The target is a DUF7668 domain-containing protein from the unclassified Microgenomates group.

Target sequence: MLIALDQTVAEKIESAIRSIENELVNENYEKVVALTKDSRLTAKDVETALKNYSGKVTVAPGRVFDILEAIEISNFNPKAWAIDYDLWIDGKRSDLTLSLTVSFVGDETISSINNLHIL

Starting minibinder: NELEELLEIAEKAKKITKEELERIAELFEEEFGEEFFVDDGSPSSYYRDFIHILRAYRRRRRR

Folding the sequences together gives this model.
């Protein structure tokens, strides 16, 4: 659940995740990284993680955002949230997890990929 | 264990040094086989990386 978040913050986090997910579905790994800032992974790193896992990324059902946990990163300015988003592979929720940091600078939503790994 | 203690201390303090993060990353790799690199950065970047390691630790311990 994007629990206890202002509705606008929750919507922006969901939108950021969906943008990244859609590019992963389309296998546009350069665009995935281009959507982010200061990510810990290159496009090649993202591609490798997905190819090693097998299967195809698919769009998760909307209900996943009802239970998605976003953890506020204390003492971070601008305010940021740590997110573990389990990718859906071949229509099923997987243990391949996209770990993101999402922050807001003015009107801009900033996403950073921390990892793509099995959790 | 040492990893659990360091994670708890940093979480309670709500801050972490580069040295503390490096030790945590080393211990995480020893236990789980996943390599984390700690680049030069700022205290806020170290704290962000710490939070992600903490969450990965908790997920892999499965509560």
């Amino acid at each position: 659940m994007l629990i206890a978040l202002d509705q606008t913050v929750a919507e922006k986090i969901e939108s950021a995740i969906r943008s990244i997910e859609n590019e992963l579905v389309n296998e546009n790994y350069e665009k995935v990284v281009a959507l982010t800032k200061d990510s810990r992974l290159t496009a090649k790193d993202v591609e490798t993680a997905l190819k090693n896992y097998s299967g195809k990324v698919t769009v998760a059902p909307g209900r996943v955002f009802d239970i998605l946990e976003a953890i506020e990163i204390s003492n971070f300015n601008p305010k940021a949230w740590a997110i573990d988003y389990d990718l859906w592979i071949d229509g099923k929720r997987s243990d391949l997890t996209l770990s993101l940091t999402v922050s807001f600078v003015g009107d801009e939503t900033i996403s950073s990929i921390n990892n793509l790994h099995i959790l | 264990n040492e990893l659990e203690e360091l994670l708890e201390i940093a979480e309670k303090a709500k801050k972490i040094t580069k040295e503390e993060l490096e030790r945590i990353a080393e211990l995480f790799e020893e236990e789980f086989g996943e390599e984390f690199f700690v680049d030069d950065g700022s205290p806020s970047s170290y704290y962000r990386d710490f939070i992600h390691i903490l969450r990965a630790y908790r997920r892999r311990r499965r509560r």

All structures and effects here come from a prediction model, and real binding may differ.

## Position 48

Problem: What happens when Arg48, in the binder's third helix, changes to Ile?

Solution: The change is predicted to improve binding, and the mutant becomes the incumbent. Arg48 lay against the target's Ile73 and Thr101, close to its positively charged Arg40. Ile keeps the Thr101 contact and probably helps by removing that repulsion, although binder Asp39 loses its salt bridge to Arg40.

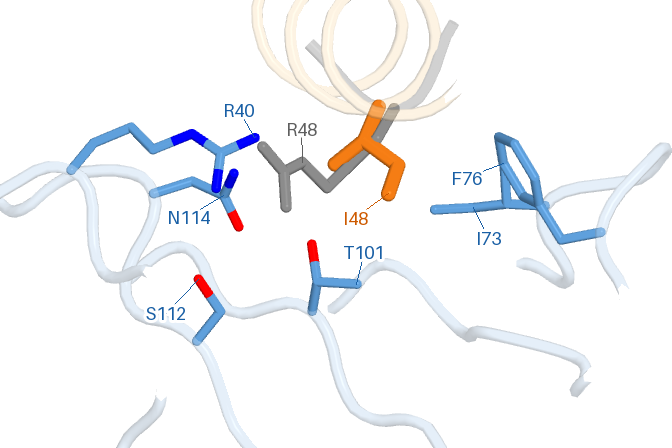
Arg48 to Ile near Arg40, Ile73 and Thr101, with the old side chain gray, the new one orange and target residues blue. Each close-up shows one of several predicted models, with close polar atoms joined by dashes; the text follows the consensus of the predictions, so the two can differ.

## Positions 52 and 55

Problem: How does the same helix take His52 to Tyr together with Arg55 to Tyr?

Solution: The pair is predicted to impair binding severely, leaving no reliable complex. His52 hydrogen-bonded to the target's Leu100 backbone, Thr101 and Asn114, while Arg55 paired with its Asp84. This mutant cannot separate the two effects.

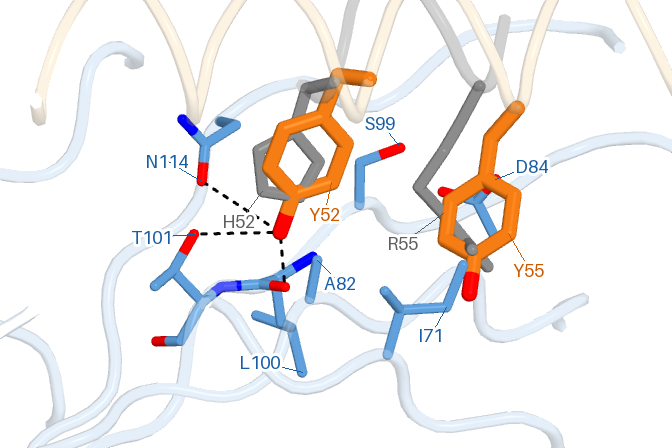
His52 to Tyr and Arg55 to Tyr, with target Asp84, Thr101 and Asn114.

## Positions 45 and 59

Problem: What follows from Ser45 to Trp plus Arg59 to Ile, both in helix 3?

Solution: Together they are predicted to impair binding greatly, and the model cannot place the binder confidently. Ser45 only grazed target Arg40, whereas Arg59 formed a salt bridge with target Asp86 and rested on Leu119. Added bulk, lost charge or both could be responsible.

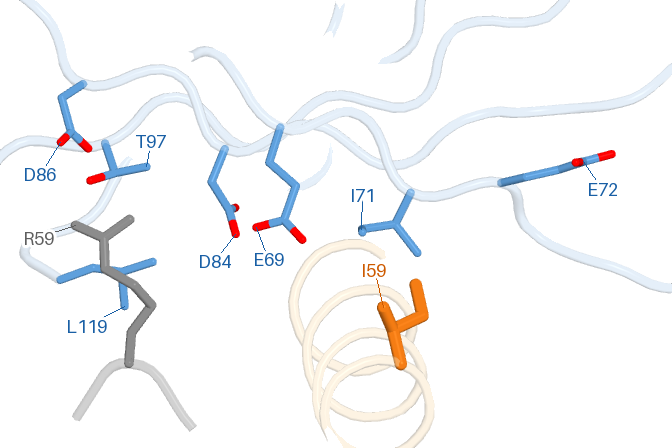
Arg59 to Ile, laid onto the incumbent's pose, near target Asp86 and Leu119.

## Position 60

Problem: Late in helix 3, what does Arg60 to Lys do?

Solution: It is predicted to impair binding sharply, with no dependable pose. Arg60 hydrogen-bonded to the backbone of target Ile118 and lay on Leu119. Lys keeps the charge, so arginine's reach and flat, hydrogen-bonding tip probably matter.

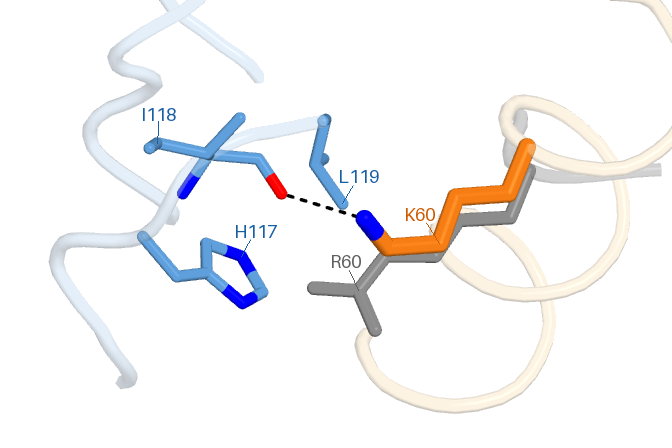
Arg60 to Lys beside target Ile118 and Leu119.

## Position 45

Problem: What is the effect of Ser45 to Val?

Solution: Predicted binding is essentially unchanged, so the incumbent stays. Either side chain merely brushes target Arg40, suggesting little to gain or lose from a small substitution.

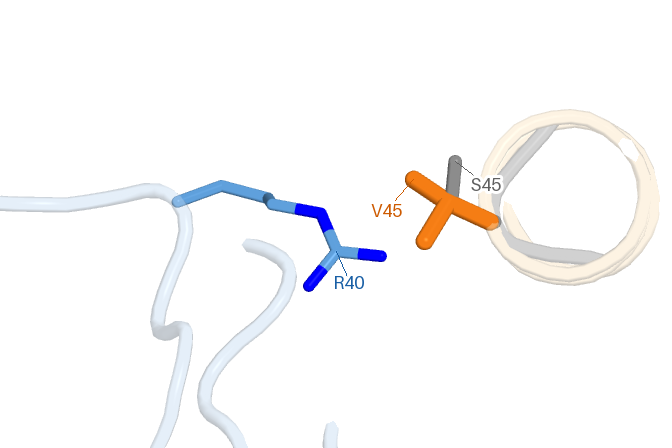
Ser45 to Val near target Arg40.

## Position 59

Problem: How does Arg59 to Tyr fare?

Solution: This mutant is predicted to impair binding substantially. Tyr touches the target's Leu119 and Asp84 but cannot reproduce the salt bridge to Asp86, and binder Arg60 slips off Leu119. This acidic patch seems to favor a positive partner at 59.

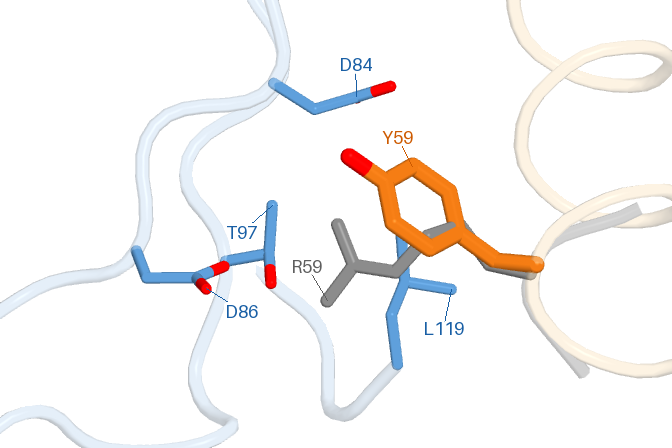
Arg59 to Tyr with target Asp84, Asp86 and Leu119.

## Position 34

Problem: In a binder loop, what comes of Glu34 to Asn?

Solution: The change is predicted to impair binding heavily, and no convincing complex emerges. Glu34 hydrogen-bonded to the target's Asn115 and His117. Shorter and uncharged, Asn may be unable to hold both.

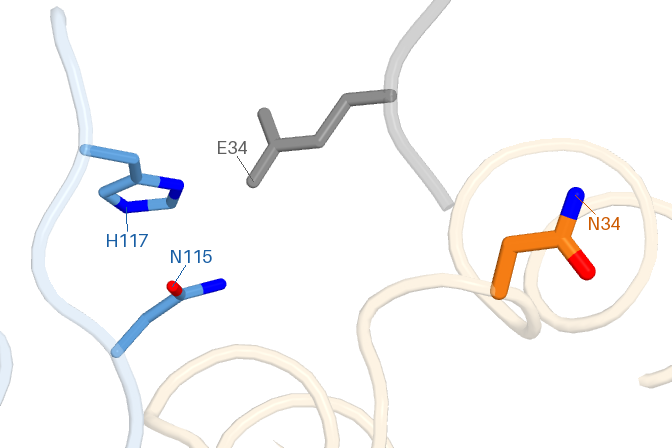
Glu34 to Asn, laid onto the incumbent's pose, by target Asn115 and His117.

## Position 52

Problem: What does His52 to Leu do?

Solution: It is predicted to impair binding. His nestled among the target's Ala82, Ser99, Leu100 and Asn114, while Leu touches only Asn114 and has no side-chain hydrogen bonds to offer. Binder Glu34 also loses its contacts. A purely hydrophobic group appears ill suited to this partly polar site.

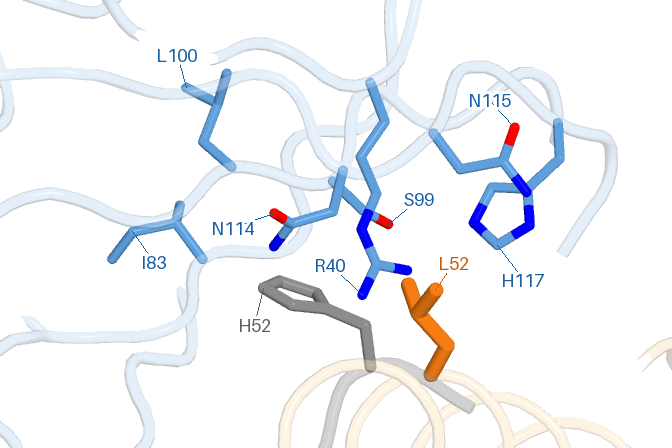
His52 to Leu among target Ser99, Leu100 and Asn114.

## Positions 49 and 55

Problem: How do Asp49 to Glu and Arg55 to Val act together in helix 3?

Solution: They are predicted to impair binding markedly. The longer Glu keeps its charge yet loses the salt bridge to target Arg40, which binder Asp39 picks up. Val retains contact with target Ile71 but cannot form a salt bridge with Asp84. Neither change can be singled out here.

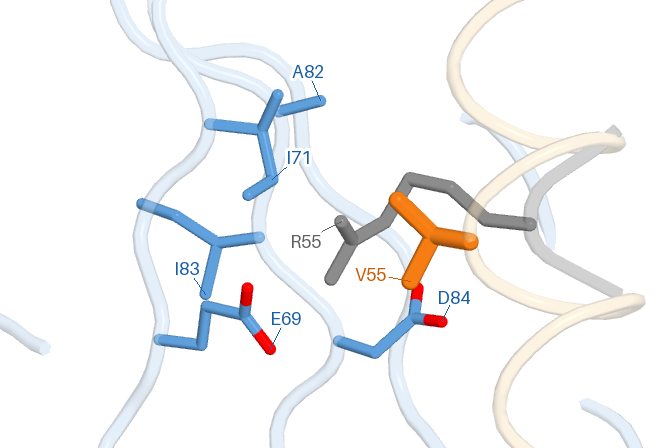
Arg55 to Val beside target Ile71 and Asp84.

## Position 14

Problem: What about Lys14 to Arg, in an early binder loop?

Solution: The model expects about the same binding, and the change is not kept. The hydrogen bond to target Asn75 comes from the binder's backbone, so it survives. Arg's extra contact with Asn75 apparently adds little.

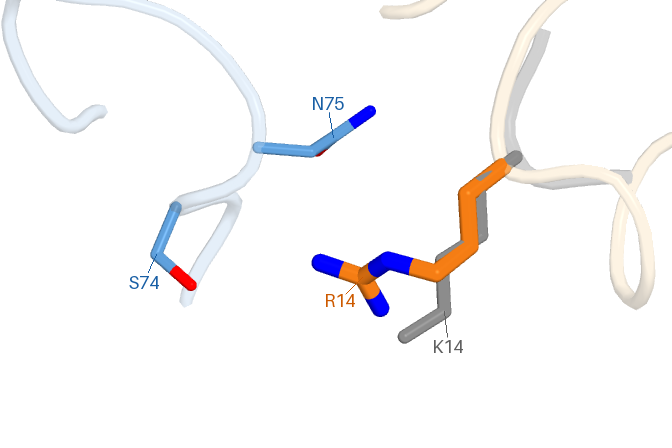
Lys14 to Arg next to target Asn75.

## Position 51

Problem: Midway along helix 3, what results from Ile51 to Arg?

Solution: Arg is predicted to impair binding drastically, leaving the pose uncertain. Ile51 sat against target Ile73, a hydrophobic partner that probably accommodates a long, charged side chain poorly.

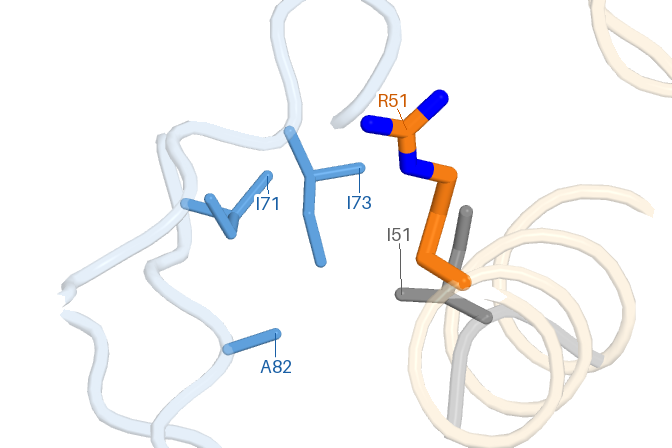
Ile51 to Arg near target Ile71 and Ile73.

## Positions 36 and 43

Problem: What happens with Phe36 to Leu in a loop and Pro43 to Glu in helix 3?

Solution: The pair is predicted to improve binding, and both changes join the incumbent. Phe36 skimmed the target's Asn115 and His117, and Leu skims only Asn115. Neither residue at 43 makes steady contact. The contacts do not explain the gain, and neither change can claim it alone.

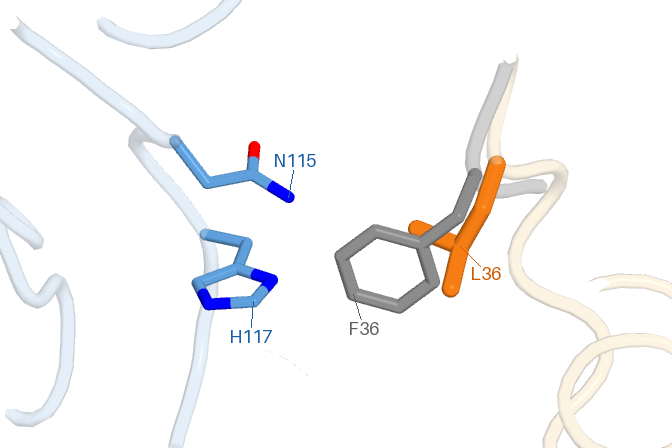
Phe36 to Leu near target Asn115 and His117.

## Position 56

Problem: How does helix 3 respond to Ala56 to Leu?

Solution: The mutant is predicted to impair binding severely, and no trustworthy pose is found. Ala56 already touched target Leu119, so a larger side chain may push the helix away.

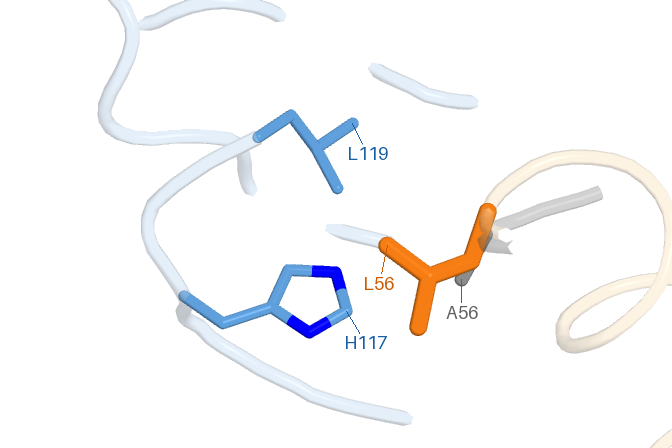
Ala56 to Leu by target His117 and Leu119.

## Position 52 again

Problem: What does His52 to Tyr do by itself?

Solution: Even alone, it is predicted to impair binding greatly. Tyr keeps much of histidine's contact but loses the hydrogen bond to target Asn114, as Leu did. Binder Ile48 and Ile51 also leave the target's Thr101 and Ile73, perhaps displaced by the larger ring. This change may have been enough to undo the double tyrosine mutant.

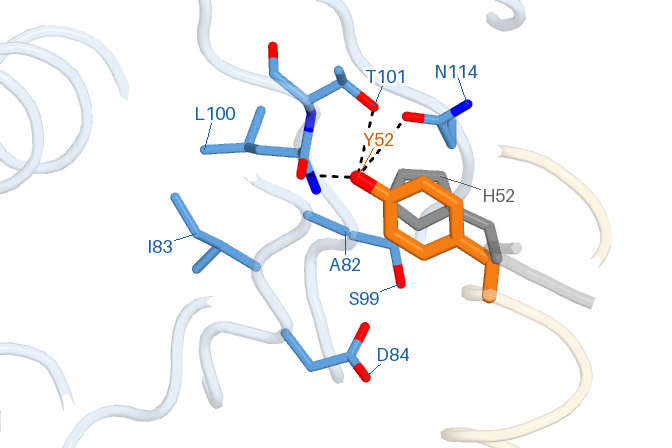
His52 to Tyr among target Ala82, Leu100, Thr101 and Asn114.

## Position 44

Problem: Early in helix 3, what is the effect of Ser44 to Arg?

Solution: This change is predicted to improve binding and is carried forward. Ser touched only target Phe76. Arg also lies along Pro78 and hydrogen-bonds to its backbone and to Ser103, so its length and polar tip probably both help. Binder Glu43 now meets Phe76, and binder Asp49 bonds to target Asn114.

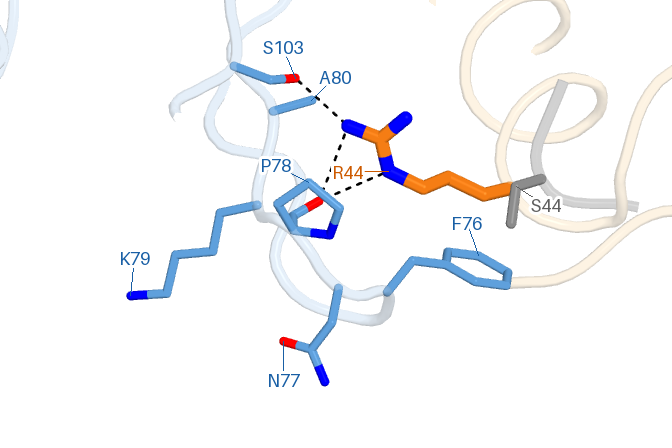
Ser44 to Arg with target Phe76, Pro78 and Ser103.

## Position 55

Problem: How does Arg55 to Ala fare?

Solution: Predicted binding hardly moves, and the incumbent stands. Ala gives up salt bridges to the target's Glu69 and Asp84, while binder Ile48 and Ile51 gain contacts with target Ile73 and Ile71. The bridges thus seem dispensable, making their loss a doubtful explanation for the earlier mutants involving 55.

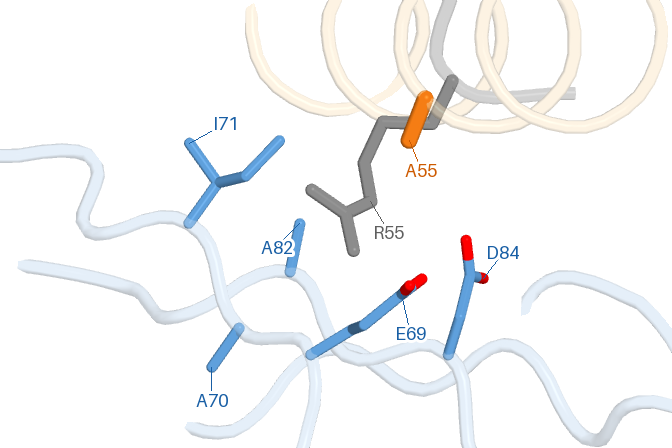
Arg55 to Ala near target Glu69, Ile71 and Asp84.

## The resulting design

The best design combines Arg48 to Ile, Phe36 to Leu, Pro43 to Glu and Ser44 to Arg. It has a confidently modelled interface and is predicted to bind far better than the start.

Final sequence: NELEELLEIAEKAKKITKEELERIAELFEEEFGEELFVDDGSERSYYIDFIHILRAYRRRRRR

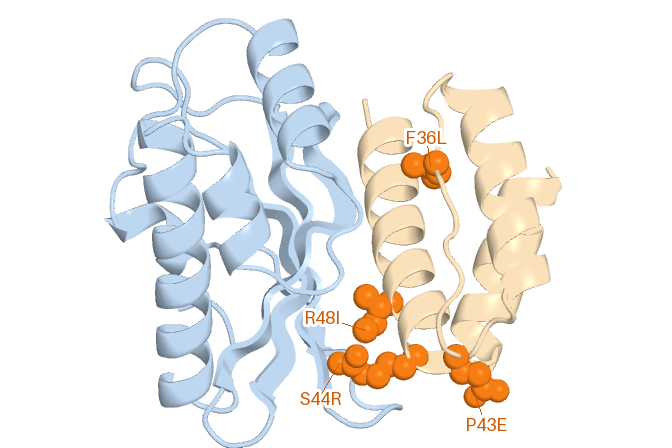
The final complex, with the target pale blue, the binder pale orange and changed side chains as orange spheres.

## What this target wants

The predictions favor a helix laid across the target's strands, with Arg44 reaching Pro78 and Ser103, an uncharged Ile48 on Thr101, and a hydrophobic Ile51 on Ile73. Centrally, they favor the binder's compact, polar His52, bonding to Leu100, Thr101 and Asn114. Farther along, a small Ala56 fits against target Leu119, Arg59 pairs with Asp86, and Arg60 holds the Ile118 backbone. From a loop, binder Glu34 engages Asn115 and His117. Binder Asp49 pairs with Arg40, though it was never changed alone.

The model tolerates Arg at 14, Val at 45 and Ala at 55. It disfavors Arg at 48 or 51, Leu or Tyr at 52, bulk at 56, Tyr at 59, and even the modest swaps to Asn at 34 and Lys at 60.